# Fitting a minibinder to an AraC effector-binding domain

The surface covered by this binder combines a hydrophobic patch, rich in aromatic rings and methionines, with a strongly acidic rim. It belongs to a bacterial AraC effector-binding domain-containing protein, and the binder is a helical miniprotein of 92 residues. Nothing here is measured in a lab: the structures are predicted, and each effect is judged by a computed score.

Target sequence: MARIAEIMIKQLPEQHMLTIRRTINFFEEYTDFMGEAIRTILQHIEENEAWPSSGPIVCFYNMDLENLAVEIGFVTPRPIEPSNAVQSVTLPIRKVALTIDRGPYEEQDPTLEALMKWIPEHGYEACGGIYYHYLNGEDQPEQDYLTEMFLPIKSS

Starting binder sequence: MRLTKEEMWKIYEEMVDMFVEAKTDEEKAEVRKKVIELMKEKGFPKQLSDFVRGILIAMAFILAIVKRGPDDYSWLAELQLKMILGKRGLNQ

This is the structural model for those sequences.
């Protein structure tokens, strides 16, 4: 129940994603937003006879819970046409600082702290948001949850 | 028996204040334990999934760093302030 990987620099390839991004009030909207967004995106993928290439990826662009800028999505193997509800984005090649946490979601902030501290210590600046990639689902015991955590970076 | 959103905001502010007071790694670890117990006592697990509660703790911790000022993680405070005030895709 802790960080289980060395913090590493990884160059993420060009990625095609289907996403939903909103600014929400966390306590009023987050649970409904997450459930509805995941369902809507997965249904759109299925309607296009495709499969997600990732688990859910959540990006936080700010930390203002009254006006939380959040985006959730899935990587797809190729671009898929957008719908009225679902954006289709192509992310360029990105350098990230990345690690993996094993354990309960409530115990992940030490891993996030380590990642955020590592970045400037190694001559980088974080840019572009805070990402959580949920590698497995809640059908696992919470001690076996695997979460990939990363922030896009650039050289200072 | 569900918490109102106003009650959850008040408890969130308590969580942030607890993290603001924690300076050492040992103090931070102890606060994390207390925050988890506080959420249990107040009934958060009945209303918020463990996934959502994990995000809530992370948010409280980062906000506490921003509130404490640039002592430990000055670059993080600056980044979080820019993220709070920044424009989507238009920040440069």
């Amino acid at each position: 129940m802790a960080r289980i990987a060395e913090i590493m620099i990884k160059q993420l390839p060009e990625q095609h994603m289907l996403t939903i991004r909103r600014t929400i009030n966390f306590f009023e909207e987050y649970t409904d937003f997450m459930g509805e967004a995941i369902r809507t995106i997965l249904q759109h993928i299925e309607e296009n006879e495709a499969w997600p290439s990732s688990g859910p990826i959540v990006c936080f662009y700010n930390m203002d819970l009254e006006n939380l800028a959040v985006e959730i999505g899935f990587v797809t193997p190729r671009p898929i046409e957008p719908s009225n509800a679902v954006q289709s984005v192509t992310l360029p090649i990105r350098k990230v600082a990345l690690t993996i946490d094993r354990g309960p979601y409530e115990e992940q902030d030490p891993t996030l702290e380590a990642l955020m501290k590592w970045i400037p210590e190694h001559g980088y600046e974080a840019c572009g948001g805070i990402y959580y990639h949920y590698l497995n689902g809640e059908d696992q015991p919470e001690q076996d949850y695997l979460t990939e955590m990363f922030l896009p970076i650039k050289s200072s | 028996m569900r918490l109102t959103k106003e009650e959850m905001w008040k408890i969130y502010e308590e969580m942030v204040d607890m993290f603001v007071e924690a300076k050492t790694d040992e103090e931070k670890a102890e606060v994390r334990k207390k925050v988890i117990e506080l959420m249990k006592e107040k009934g958060f697990p009945k209303q918020l999934s463990d996934f959502v509660r994990g995000i809530l703790i992370a948010m409280a911790f980062i906000l506490a760093i921003v509130k404490r000022g640039p002592d430990d993680y000055s670059w993080l405070a600056e980044l979080q302030l820019k993220m709070i005030l920044g424009k989507r895709g238009l920040n440069q």

The binder's third helix lies across both regions, reaching target F26, F60 and Y132 in the patch and E106, D109 and E113 on the rim. Each trial alters the current lead, the best-ranked design so far, which at first is the starting binder.

## Helix 3 and the aromatic patch

Binder L56, in helix 3, rests against target F26 and F27. What happens when L56F offers them another ring? The change is disfavored by the calculation, and leucine stays. The variant cannot be placed on the target with confidence, so crowding by the larger side chain is only a guess.

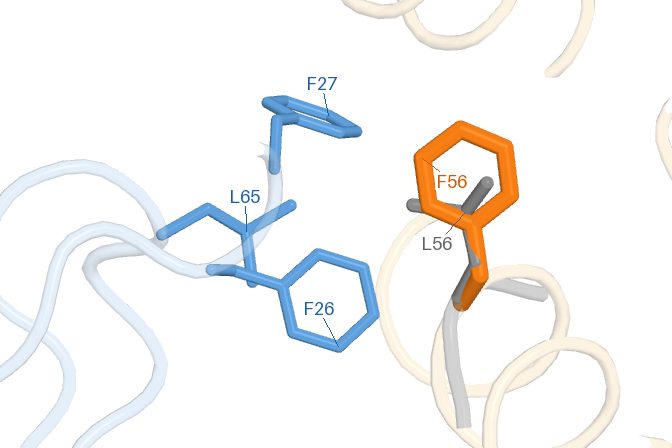
L56F beside target F26, F27 and L65, with the old side chain gray, the new one orange and target residues blue. Dashes in these pictures mark polar contacts in a single prediction; the text counts only contacts that most of the models share.

Near the start of the same helix, binder F51 touches target M34, Y105 and Y134. How does F51P fare? Predicted affinity is higher, and the variant becomes the current lead. Proline keeps both tyrosine contacts, while binder W75 gains target K117 and binder M83 gains target I130. Proline is often comfortable in a helix's first turn, and its compact ring may let the binder settle more closely.

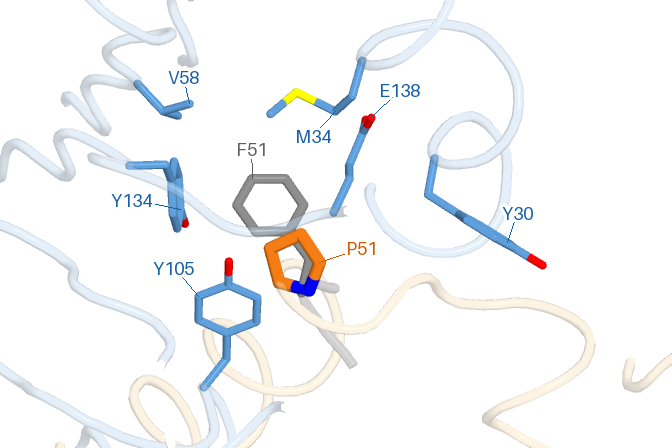
F51P among target Y30, M34, Y105 and Y134.

## Helix 2 and the following loop

Binder R32, in helix 2, forms a salt bridge with target D109 and also touches E107 and P110. What does R32Y do here? It is predicted to be strongly deleterious and is dropped. No reliable pose emerges to show the new contacts, but tyrosine carries no positive charge, so losing the salt bridge is a plausible cause.

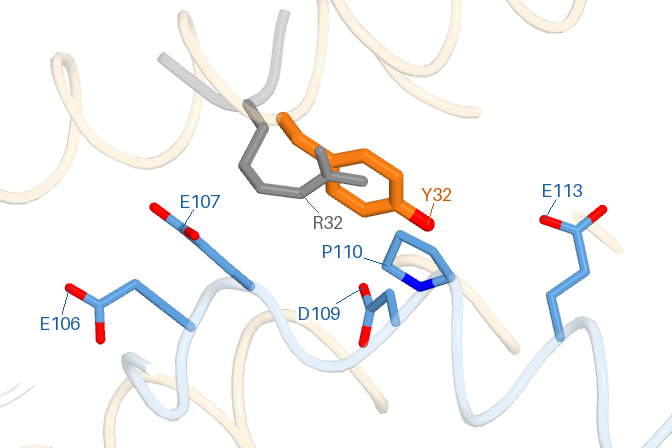
R32Y facing target E107, D109 and P110.

Binder L48, in the loop before helix 3, has no consistent contact with the target. Does L48F make a difference? It is far inferior by the score, so leucine remains. The ring only grazes target F26, F27 and T31, while binder D50 loses its hydrogen bond to target Y145 and comes near the like charge of E106. The added bulk may displace the loop and its neighbors.

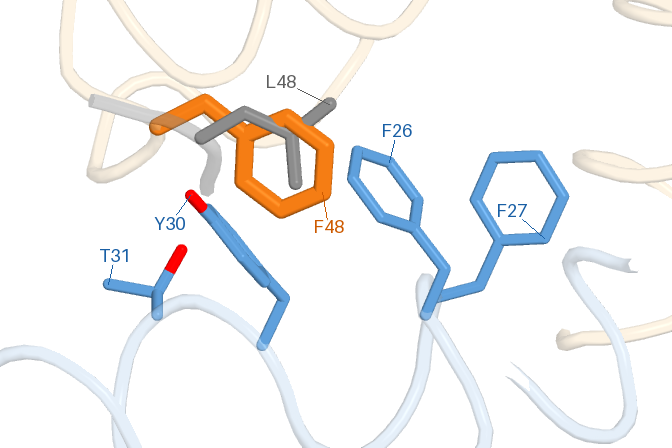
L48F near target F26, F27, Y30 and T31.

## Along helix 3

In the current lead, binder I62 lies against target L112 and M116. What comes of swapping isomers with I62L? The variant is predicted to bind more tightly and is carried forward. Leucine contacts target M63 and M116. Elsewhere, binder S49 gains a backbone hydrogen bond with target T31, and binder L79 reaches target C127 and G128. Since size is unchanged, the benefit probably comes from shape.

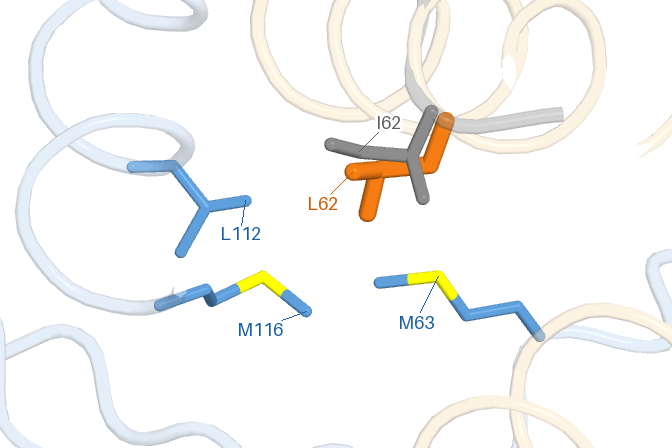
I62L among target M63, L112 and M116.

Binder D50 touches target Y105, hydrogen-bonds to Y145 and sits near E138 and E142, while binder F61 covers target D109 and E113. How does D50K+F61T compare? The pair is favored by the calculation, and both changes join the current lead. K50 keeps the tyrosine contacts and adds a salt bridge to target E142. T61 still touches target D109, as binder I57 and A58 now do. Turning repulsion into attraction is a likely contribution, though neither change is tested alone.

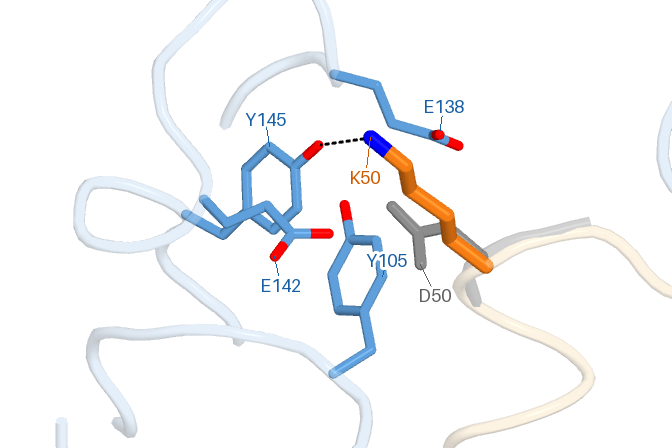
D50K beside target Y105, E138, E142 and Y145.

## The polar edges of the interface

Binder R32 still pairs with target D109 and leans on E107 and P110. What follows from R32K, which keeps the charge? Predicted affinity is much lower, and arginine stays. Lysine preserves the salt bridge but misses E107 and P110, and binder I36 and I55 lose target E106 and Y132, respectively. Charge alone seems insufficient: arginine's reach and broad, flat tip probably matter too.

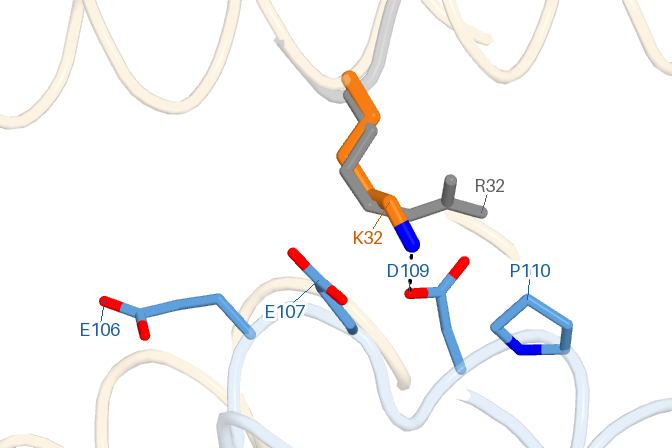
R32K facing target E106, E107, D109 and P110.

Binder S49 makes a backbone hydrogen bond with target T31, and binder R53, in helix 3, forms a salt bridge with target E106. Where does S49L+R53H rank? It is strongly disfavored by the calculation and is set aside. L49 merely brushes target E138, with the hydrogen bond gone, and H53 touches E106 without a salt bridge. Binder K50 also loses its pairing with target E142. These polar losses could explain the result, but their shares cannot be separated.

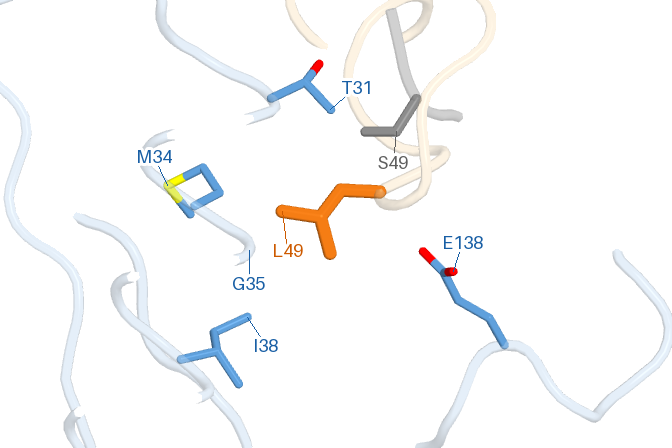
S49L near target T31, M34 and E138.

Binder I36, in helix 2, touches target E106, and the binder's loop residue W75 lies over target M116 and K117. What if both become tyrosine, in I36Y+W75Y? The variant is predicted to bind much more weakly, and neither change is kept. Y36 still meets E106, but Y75 has no lasting contact. The binder shifts, losing hydrogen bonds to target T31 and Y145 while gaining one to D109. Either change might drive that movement.

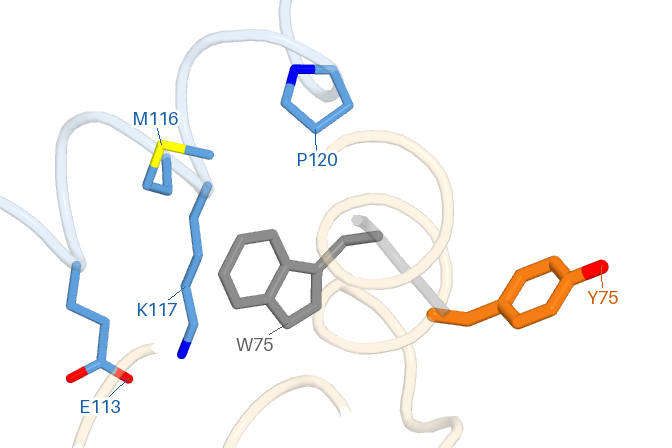
W75Y beside target E113, M116, K117 and P120.

## The middle of helix 3 and its surroundings

Binder A58 sits against target D109, whereas binder A77 only skims target E125. What is the effect of A58T+A77S? The pair is predicted to be beneficial and gives the new current lead. T58 reaches target L112 as well as D109, S77 makes no regular contact, and binder W75 adds target E113. Threonine may fill spare room at the interface, although a contribution from serine cannot be excluded.

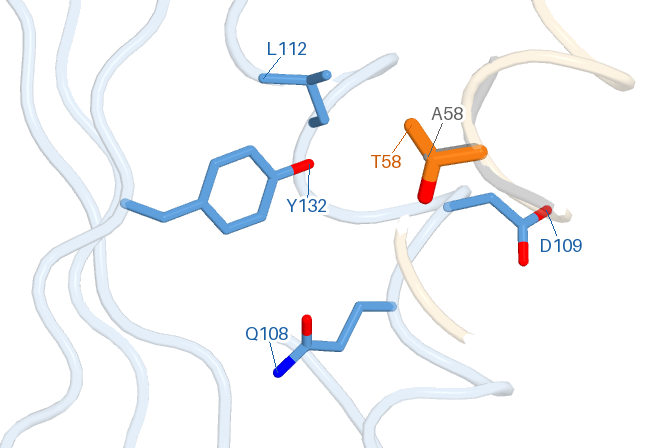
A58T among target Q108, D109, L112 and Y132.

Binder R53 remains paired with target E106. How does the design respond to R53N alone? The variant is inferior by the score, so arginine is retained. The short, neutral asparagine hardly reaches E106, and binder P51 loses a contact with target M34 that it has in the current lead. As with the histidine variant, the missing salt bridge is a likely cost.

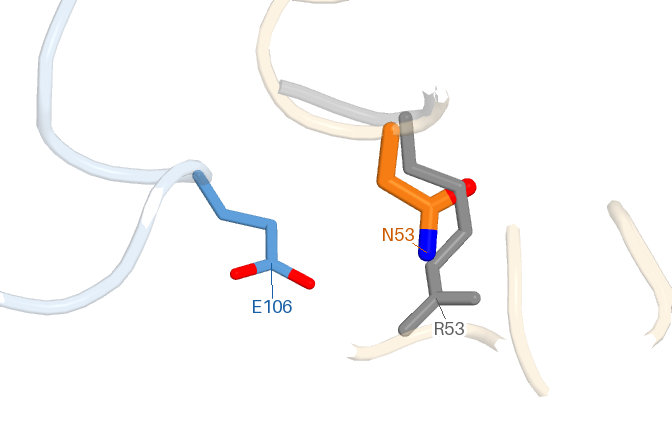
R53N opposite target E106.

Binder K50 engages target Y105, E142 and Y145, while binder I55 nestles among target F26, F60 and Y132. What does K50R+I55Q bring? It is predicted to be neutral, and the current lead stands. R50 keeps the salt bridge and hydrogen bond, and Q55 meets the same rings as isoleucine. Both positions appear to allow some variety, unless opposing effects cancel.

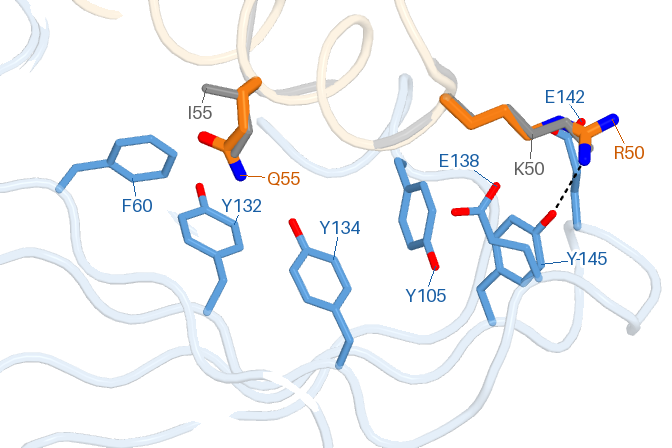
K50R+I55Q with target F60, Y105, Y132, E142 and Y145.

Binder I57 contacts target E106 and D109, and binder I65 contacts target E113. How does I57K+I65A suit this acidic stretch? Predicted affinity is lower, and both isoleucines stay. K57 forms a salt bridge with D109 and a hydrogen bond to the backbone of E106, but A65 falls out of contact. The lost packing may outweigh these gains, or lysine may compete with binder R32 for target D109.

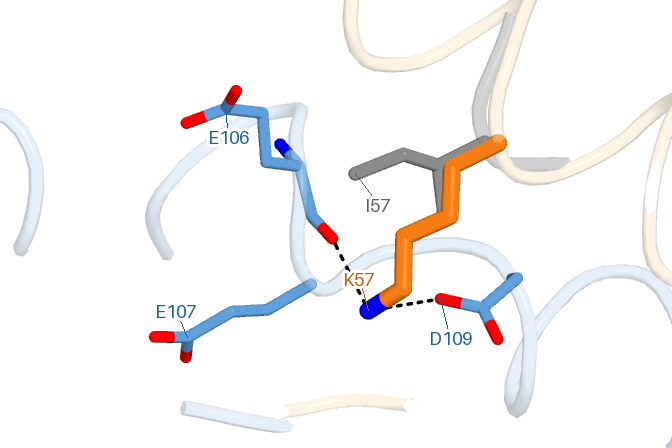
I57K beside target E106, E107 and D109.

Binder I55 still touches target F26, F60 and Y132. Does trimming one carbon with I55V matter? The two designs are about level by the score, and isoleucine is kept. Valine holds F26 and F60 but loses Y132, suggesting that this particular contact contributes little.

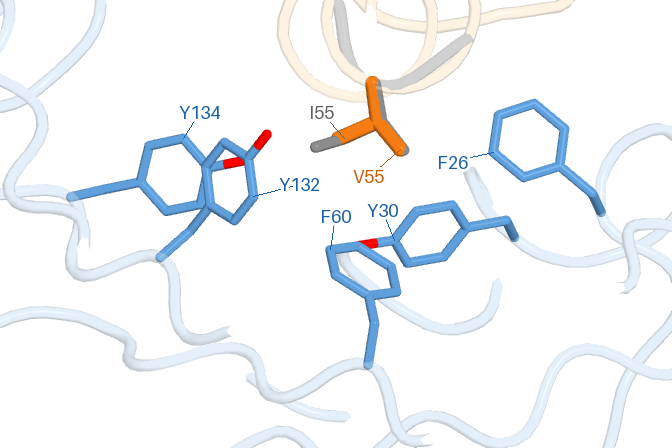
I55V among target F26, F60 and Y132.

## The loop after helix 3

Binder W75 spreads across target E113, M116 and K117. What happens with the smaller ring of W75F? Predicted affinity is essentially unchanged, and the current lead keeps tryptophan. Phenylalanine retains M116 and K117, which appears to be enough. Ring size alone is therefore unlikely to explain the I36Y+W75Y result, leaving the hydroxyl of Y75, the change at binder position 36, or both as candidates.

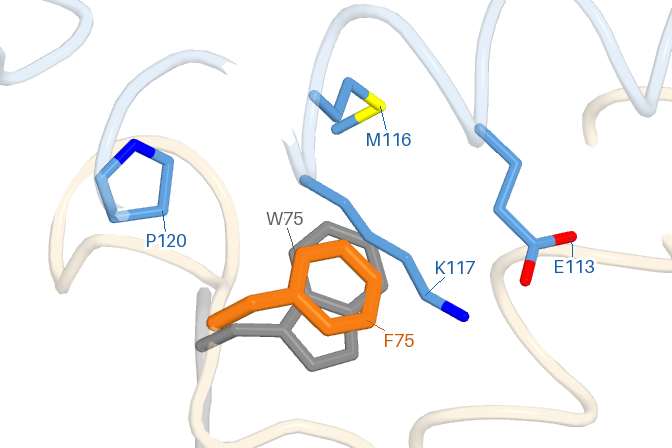
W75F beside target E113, M116, K117 and P120.

## The whole interface

The best design overall carries D50K+F51P+A58T+F61T+I62L+A77S and is far superior to the start by the score.

Final binder sequence: MRLTKEEMWKIYEEMVDMFVEAKTDEEKAEVRKKVIELMKEKGFPKQLSKPVRGILITMATLLAIVKRGPDDYSWLSELQLKMILGKRGLNQ

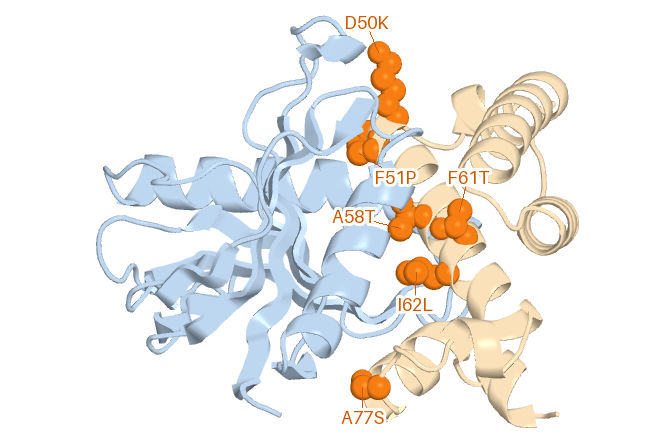
The final complex, with the target pale blue, the binder pale orange and side chains that differ from the start as orange spheres.

Against the target's acidic residues, the predictions favor long, positive binder side chains in specific places: arginine at 32 for target D109, arginine at 53 for target E106, and lysine or perhaps arginine at 50 for target E142.

Against the hydrophobic surface, they favor modestly sized binder residues: proline at 51, isoleucine or valine at 55, and leucine at 56 and 62. Glutamine at 55 is tolerated, and threonine at 58 and 61 is favored, though these are tested only alongside other changes. Binder position 75 accepts tryptophan or phenylalanine. Binder M8, W9 and Y12 cover target F27, but their importance is untested.

The calculations argue against aromatic replacements at binder positions 32, 48 and 56, and against shortening either arginine. They also disfavor variants that lose the hydrogen bonds to target T31 or Y145. An extra positive charge is no guarantee of higher predicted affinity, at least when a packing contact is given up with it.